Client: My target is a YjbQ family protein from Spirochaetota: MTKISINTLKNENIIDITDKVNEEIAKNKMTEGEIFLYLPHTTCALVVTEKTDSAYKYDFLKASKEMVKNYAFKHVGGNGEAHFKAAVFGTSRNLIVSNGKLLLGEWQGIFLVEFDGPRNREIMIKFRA

My starting binder is this nanobody: EVQLLESGGGLVQPGGSLRLSCAASGRTSGITDMAWFRQAPGKERELVSEIFPKDYTRYADSVKGRFTISRDNSKNTLYLQMNSLKPEDTAVYYCNAEARIRGSDRYYWGQGTLVTVSS

A model of the two together, with the target as the first chain:
Amino acid sequence: MTKISINTLKNENIIDITDKVNEEIAKNKMTEGEIFLYLPHTTCALVVTEKTDSAYKYDFLKASKEMVKNYAFKHVGGNGEAHFKAAVFGTSRNLIVSNGKLLLGEWQGIFLVEFDGPRNREIMIKFRA
Amino acid sequence: EVQLLESGGGLVQPGGSLRLSCAASGRTSGITDMAWFRQAPGKERELVSEIFPKDYTRYADSVKGRFTISRDNSKNTLYLQMNSLKPEDTAVYYCNAEARIRGSDRYYWGQGTLVTVSS
Repeated sequence: MTKISINTLKNENIIDITDKVNEEIAKNKMTEGEIFLYLPHTTCALVVTEKTDSAYKYDFLKASKEMVKNYAFKHVGGNGEAHFKAAVFGTSRNLIVSNGKLLLGEWQGIFLVEFDGPRNREIMIKFRA
Repeated sequence: EVQLLESGGGLVQPGGSLRLSCAASGRTSGITDMAWFRQAPGKERELVSEIFPKDYTRYADSVKGRFTISRDNSKNTLYLQMNSLKPEDTAVYYCNAEARIRGSDRYYWGQGTLVTVSS
């Protein structure tokens, strides 16, 4: 099992990690199999979504805020909406490796979504041939 | 390969205005979104405002209604109009650009410009 470390720079952001994951696949020398990605965090998420339109980054972030705008969270730490959004979007993904890289559709990338940054985020990776 | 140069900082009284500029040069065709961050003495760098493709914008709560981010793509220049300035706006202001190069995100920073709001 290996990990990727990312320093997020903004309170909320969506960061393409596809190349970083493919680099770890190459280091592992996996050509075919499965990869399990896991965030040991409660305020960021992993998503597979559209990668080609940079304006979609704005849509994703704004829609996520609109999803919770009418609820006053009671969480003592003050970041209850970040915990909720991370849980909704999910903190793990199981993906296919083929020909030495992630098997993704033409429009897909794998993204780290930050809801409570800036922070150091770790992405745990388990390979299953 | 993207260089960012901020200008327009200075000393201003509370309630005053400043306009910051950030000129981008180099391989600017890959730039997707640009932002202003600021860092006050002894504090962490924080996002002030961001402009996305098609000129959608977002702002930190502390500056909404007072600051306006914009850009001129023909000049590769980002602007921040700062009105109704307060002492708590005192900081070094940094320009940031995110660029998509070969399917990877790249981040570029300027050197910063100092804004001082003091009576």

Where does it sit?

Consultant: Numbering runs sequentially along each chain, with no antibody scheme. The target's site includes the loop around L9 and K10, the strand from N13 to D16, and helical patches at T18 to K20 and around K57 and Y58. The nanobody's CDR2 faces K10 and Y58, while CDR3 reaches L9, D16 and K57. None of these binders has been made or tested; structures and binding effects alike are computed.

Client: Is F52Y/E98M worth synthesizing for tighter binding?

Consultant: No, it is predicted to bind far worse. In CDR2, F52 rests against target K57 and Y58, and in CDR3, E98 forms a salt bridge with that lysine. The variant adds a hydroxyl to the ring, removes the charge and cannot be placed reliably. Either mutation could be responsible.

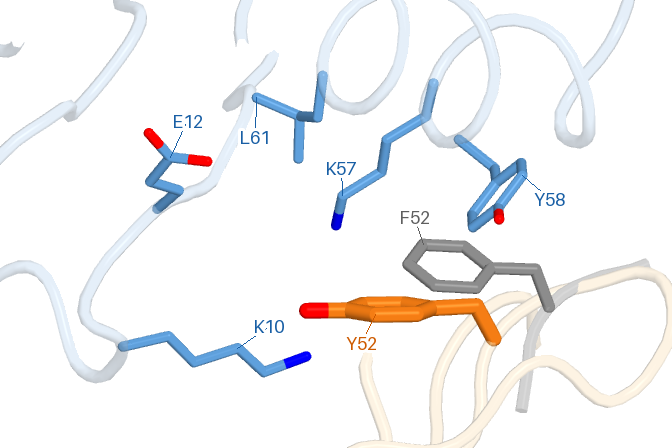
F52Y near target K10, K57 and Y58, with the old side chain gray, the new one orange and target residues blue. Dashes in these pictures mark polar contacts in a single prediction; the text follows the consensus of the predictions, so the two can differ.

Client: Is D33Y an upgrade over the running best, still the starting design?

Consultant: No, it's a large predicted downgrade. D33 in CDR1 pairs with target K10 and K57, and with tyrosine there is no dependable binding geometry. A bulky, neutral ring probably suits these lysines much less than a small acid does.

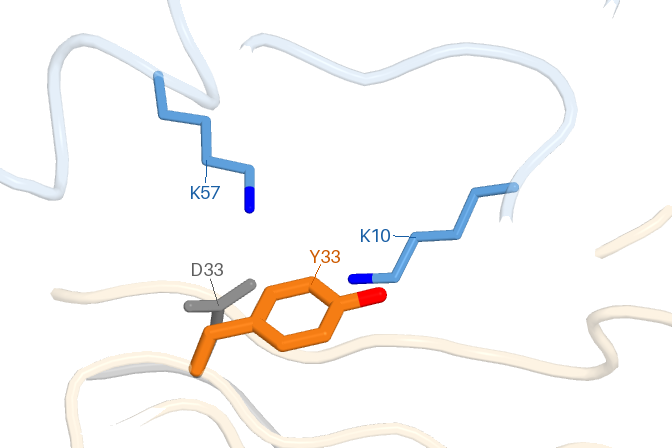
D33Y laid onto the earlier design's pose, with target K10 and K57.

Client: Is S104K a stronger binder than the running best, or a weaker one?

Consultant: A weaker one, by prediction. S104 in CDR3 only grazes target D19. Lysine might seem a natural partner for that acid, but the variant's placement becomes uncertain. The faint original contact doesn't explain why.

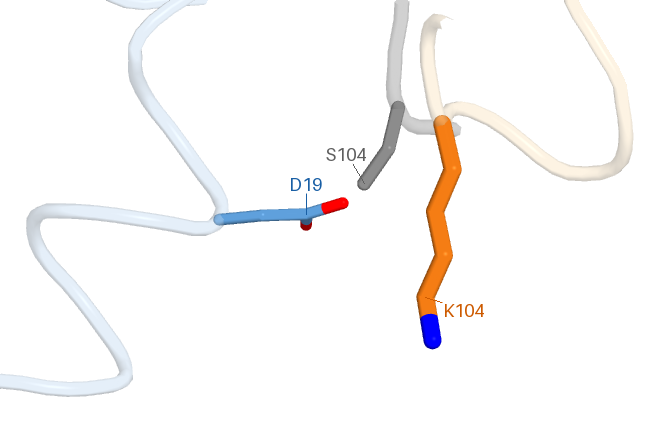
S104K beside target D19.

Client: Would you classify Y56L/D105T as affinity-enhancing, affinity-reducing or neutral?

Consultant: Affinity-enhancing in the predictions, so it becomes the running best. In CDR2, leucine keeps the tyrosine's contact with target Y58. In CDR3, T105 retains the hydrogen bond to target D16's backbone, adds a backbone-to-backbone bond there and leans on target I15. Binder G103 also gains backbone bonds to target T18 and D19, and binder Y107 bonds to target N13. CDR3 seems better seated, though neither mutation can take the credit alone.

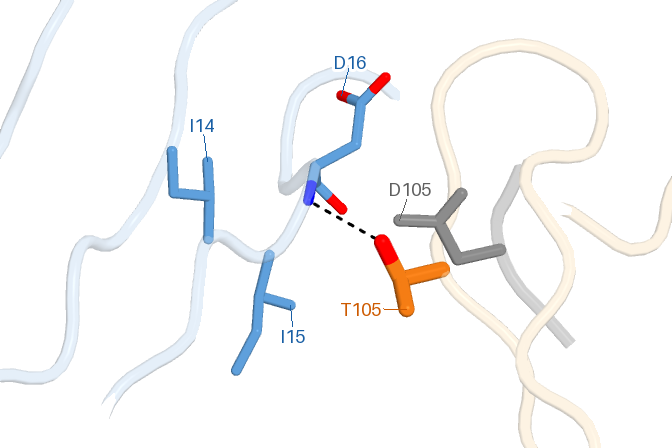
D105T alongside target I14, I15 and D16.

Client: Does S104A do anything to binding at all?

Consultant: Yes, it is expected to weaken it. The serine brushes target D16 and D19, the alanine only D19. Farther away, binder T32, P53 and R100 lose their contacts with target S54, A55 and K51, respectively. Perhaps the hydroxyl helps hold the loop's shape.

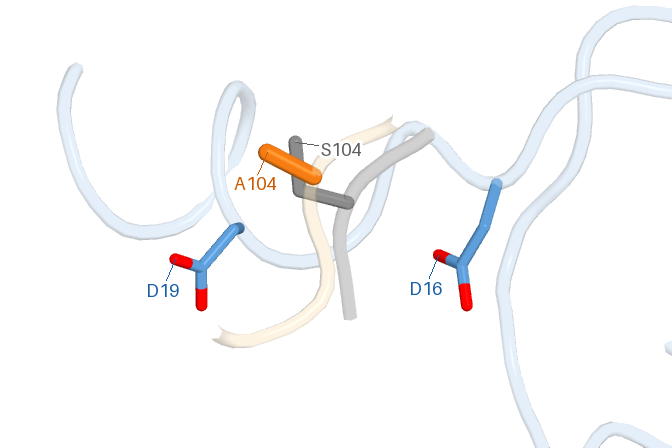
S104A near target D16 and D19.

Client: Should I prioritize E50D when choosing which binders to make?

Consultant: Yes, predicted binding rises, and it joins the running best. This CDR2 acid keeps its salt bridge to target K10 but no longer lies snugly against it, and binder P53 loses touch with target A55. The shorter side chain may hold the charge with less flexibility, but the contacts alone don't explain the gain.

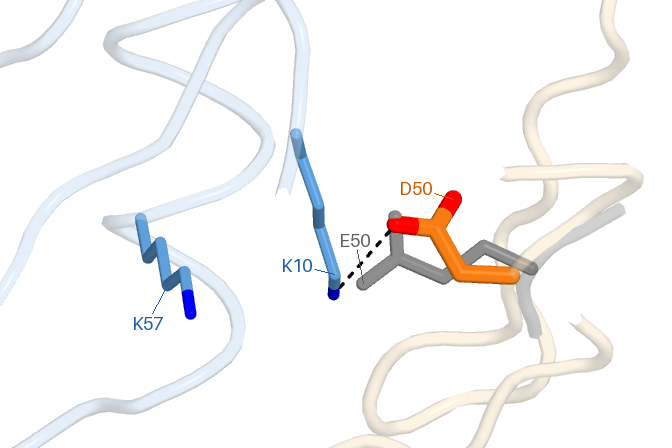
E50D with target K10 and K57.

Client: Is D33Y/P53L worth making?

Consultant: No, its predicted binding is far worse. In the running best, D33 pairs with target K57, and P53 in CDR2 sits against target S54. The variant finds no convincing position on the target. D33Y was already very damaging alone, so this says little about leucine at 53.

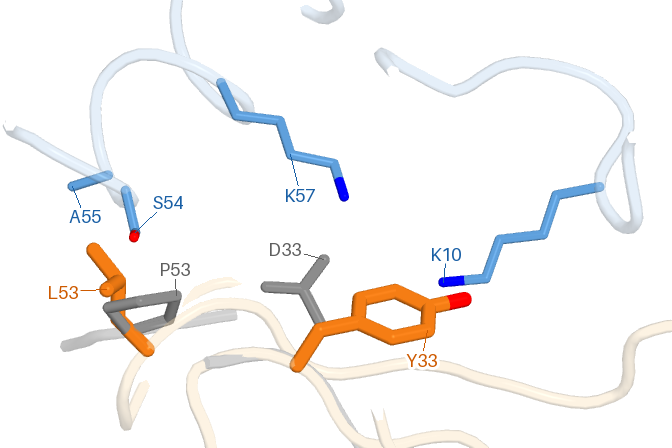
D33Y/P53L laid onto the earlier design's pose, with target K10, S54, A55 and K57.

Client: Is G103S an upgrade?

Consultant: Yes, a predicted upgrade, and we carry it forward. In the current running best, this CDR3 glycine only skims target D16, T18 and D19. Serine settles against T18 and hydrogen-bonds to D19 through its own backbone. Having a side chain probably adds contact surface and steadies a flexible loop.

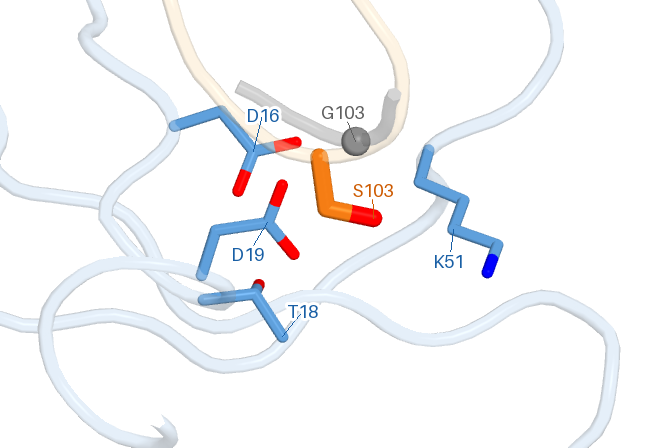
G103S among target D16, T18, D19 and K51.

Client: Is R58A stronger or weaker?

Consultant: Much weaker, as modelled. R58 in CDR2 sits near target K10, a like charge, but also hydrogen-bonds to target E12's backbone. Alanine makes no lasting contact. Binder D33 and D50 gain contacts with target K10, and Y107 with target N13, while binder F37, F52 and K54 lose theirs with target K10, K57 and A55. I infer that the arginine's anchoring outweighs any repulsion.

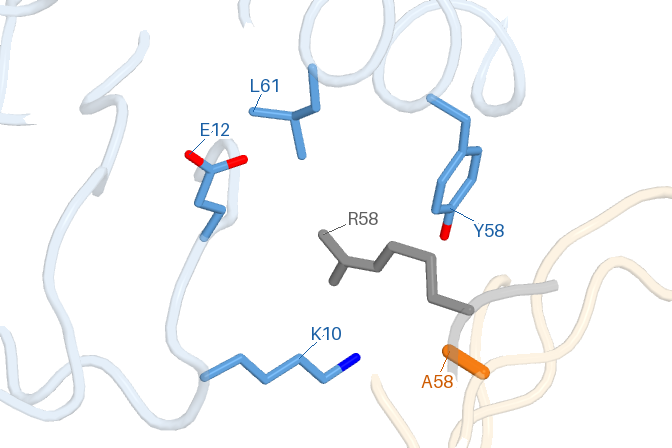
R58A with target K10, E12, Y58 and L61.

Client: How would you classify T57W?

Consultant: Affinity-reducing, by prediction. Threonine and tryptophan at this CDR2 position both lie at the fringe of target Y58, so the big ring adds no real interface. The contacts leave the decline unexplained.

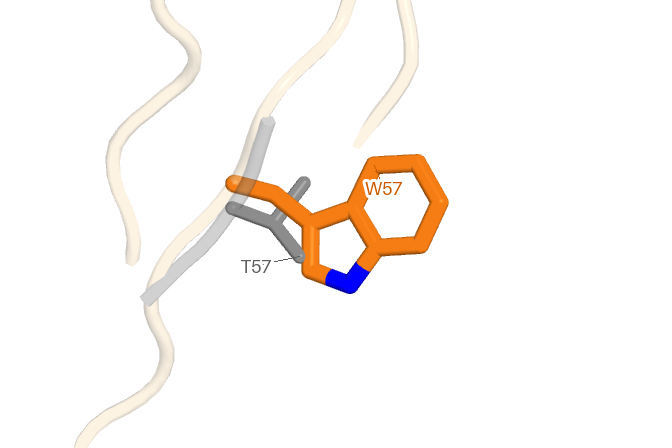
T57W, with no target residue close enough to be drawn.

Client: Does L56Y/Y107Q change binding?

Consultant: Yes, the predictions say it weakens it. The restored Y56 meets target Y58 just as leucine does. In CDR3, Y107 lies against target L9, whereas glutamine finds no stable partner. Binder E98 also loses its links to target K10 and N13, and binder K54 leaves target A55. Losing the ring's hydrophobic contact is a plausible cause, but the mutations aren't separated.

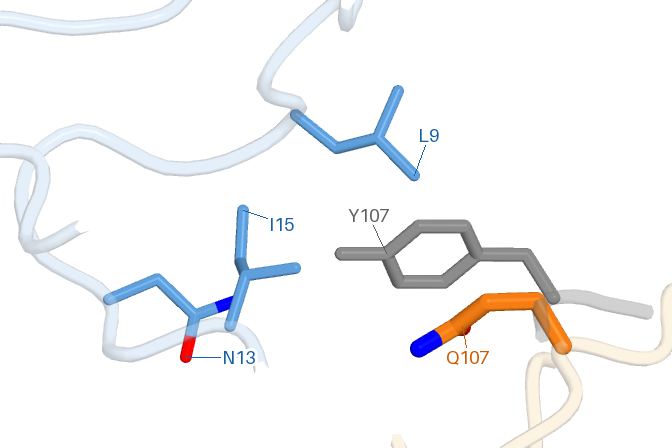
Y107Q near target L9, N13 and I15.

Client: Should I prioritize N96P?

Consultant: No, predicted binding falls sharply. N96, at the base of CDR3, is only marginally in contact with target L9, yet the proline variant has no trustworthy docked arrangement. Proline restricts the backbone and lacks an amide hydrogen, so it may distort the strand leading into the loop.

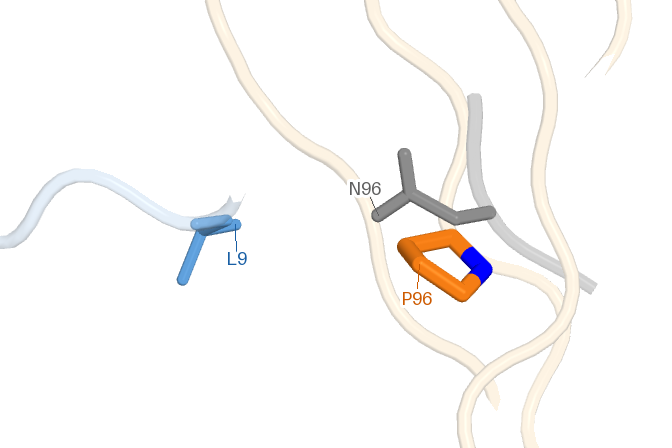
N96P near target L9.

Client: Is R100N worth synthesizing?

Consultant: Yes, it is expected to bind more tightly and becomes the running best. R100 in CDR3 forms a salt bridge with target D16, lies along target K51 and bonds to its backbone. Asparagine gives those up to nestle against D16 with a hydrogen bond, and binder S103 loses one bond to target D19. A compact, neutral group may fit better than a long positive one beside a lysine.

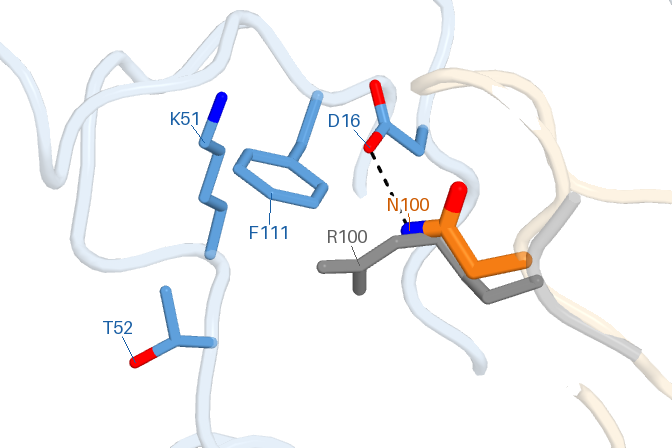
R100N with target D16, K51, T52 and F111.

Client: Is S104A/T105D an upgrade?

Consultant: No, a large downgrade in the predictions. Position 104 loses its faint contact with target K20. D105 touches target D16 and still bonds to its backbone, but lacks threonine's backbone-to-backbone bond and its contact with target I15. Binder E98 loses its bond to target N13, and binder N100 loosens from D16. Placing an acid against an acid may add to the harm, though S104A already hurt on its own.

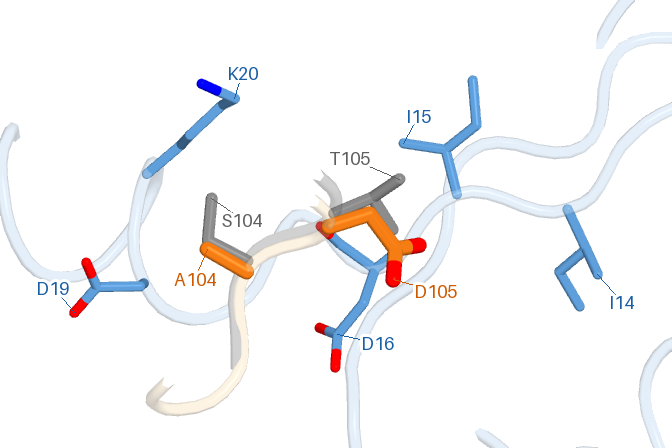
S104A/T105D with target I14, I15, D16, D19 and K20.

Client: Is S103E stronger or weaker?

Consultant: Neither; it is predicted to bind about equally, so serine stays. Glutamate keeps the contact with target T18 and the backbone bond to target D19. It adds a salt bridge to target K51, and binder P53 regains target A55. The contacts both residues share probably matter most, since exposed salt bridges often yield little in water.

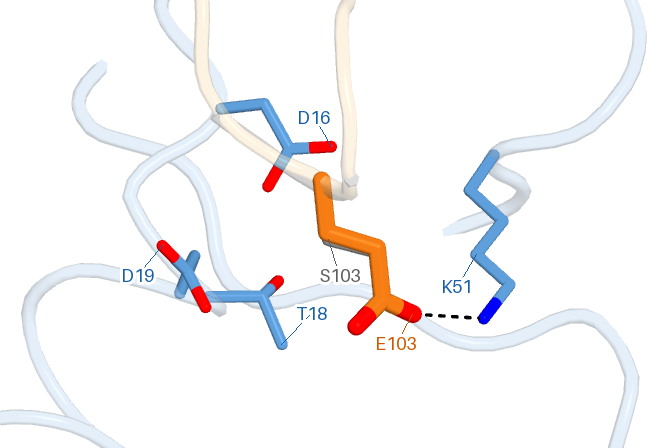
S103E among target D16, T18, D19 and K51.

Client: How would you classify F52L?

Consultant: Affinity-reducing, as computed. Leucine loses the phenylalanine's hold on target K57 and Y58 and merely brushes target L61. Binder F37 also leaves target K10, and binder N100 leaves target D16. A broad, flat ring appears to cover this helix in a way leucine can't.

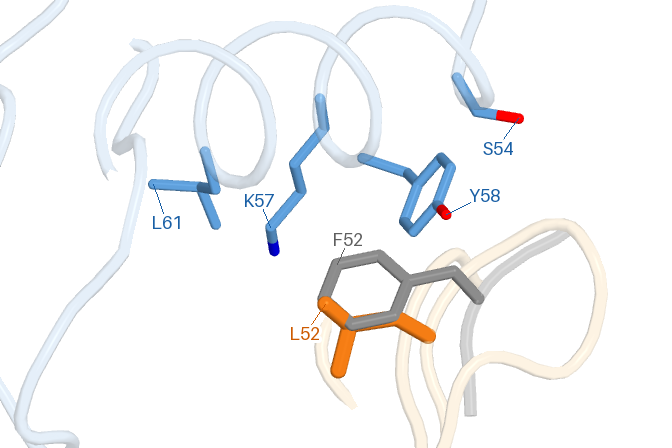
F52L facing target S54, K57, Y58 and L61.

Client: Does F52I do anything to binding?

Consultant: Yes, it weakens predicted binding greatly. Isoleucine keeps target Y58 but loses target K57. Binder F37 and L47 come away from target K10, and binder R58 loses its bond to target E12. Gains by binder P53 at target A55 and Y107 at target N13 don't compensate. As with leucine, hydrophobicity without the ring's shape seems insufficient.

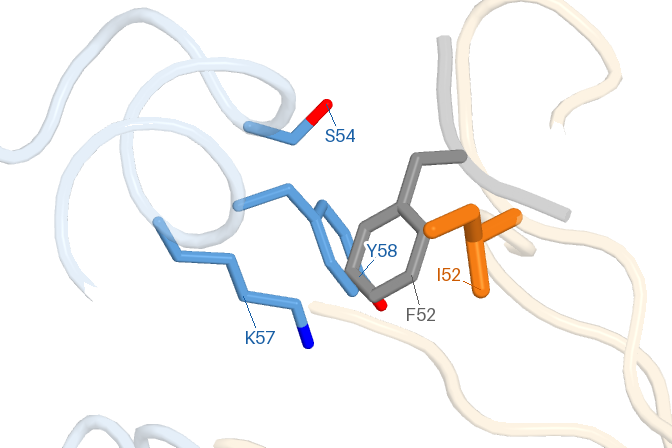
F52I facing target S54, K57 and Y58.

Client: Should I prioritize T105W?

Consultant: No particular reason; predicted binding is about unchanged, so threonine stays. Tryptophan gives up the hydrogen bonds to target D16's backbone but spans target L9 and I15. Binder S103, S104 and P53 gain contacts with target D16, D19 and A55, respectively. The added contacts plausibly offset the lost bonds.

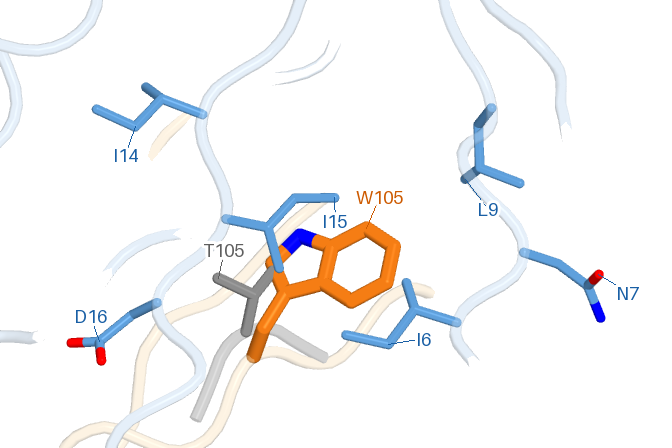
W105 from T105W, with target L9, I14, I15 and D16.

Client: Which design comes out best overall?

Consultant: The one carrying E50D/Y56L/R100N/G103S/D105T. It is predicted to bind far better than the starting nanobody, with a confidently modelled interface.

Its sequence is: EVQLLESGGGLVQPGGSLRLSCAASGRTSGITDMAWFRQAPGKERELVSDIFPKDLTRYADSVKGRFTISRDNSKNTLYLQMNSLKPEDTAVYYCNAEANIRSSTRYYWGQGTLVTVSS

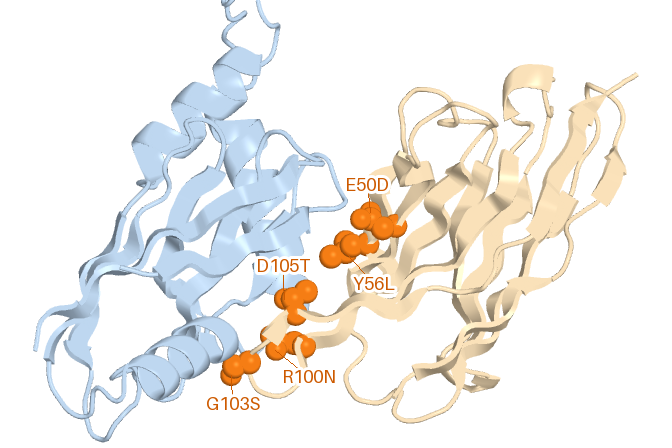
The whole final complex, with the target pale blue, the binder pale orange and the side chains that differ from the start as orange spheres.

Client: So what does this target want from a binder?

Consultant: The predictions favor acids facing target K10 and K57, supplied by binder D33, D50 and E98, with aspartate preferred to glutamate at 50. They favor phenylalanine at binder 52 against target K57 and Y58, and arginine at 58 reaching target E12's backbone. Binder L56 on target Y58 and Y107 on target L9 provide hydrophobic cover, though neither is assessed alone.

Along target I15 to D19, they favor a closely seated CDR3: a compact, neutral asparagine at 100, serine or glutamate at 103, serine at 104, and threonine or tryptophan at 105 to meet I15.

They argue against tyrosine at binder 33, leucine or isoleucine at 52, tryptophan at 57, alanine at 58, proline at 96, alanine or lysine at 104 and, less certainly, an acid at 105. Even positions that hardly meet the target can lower predicted binding when changed.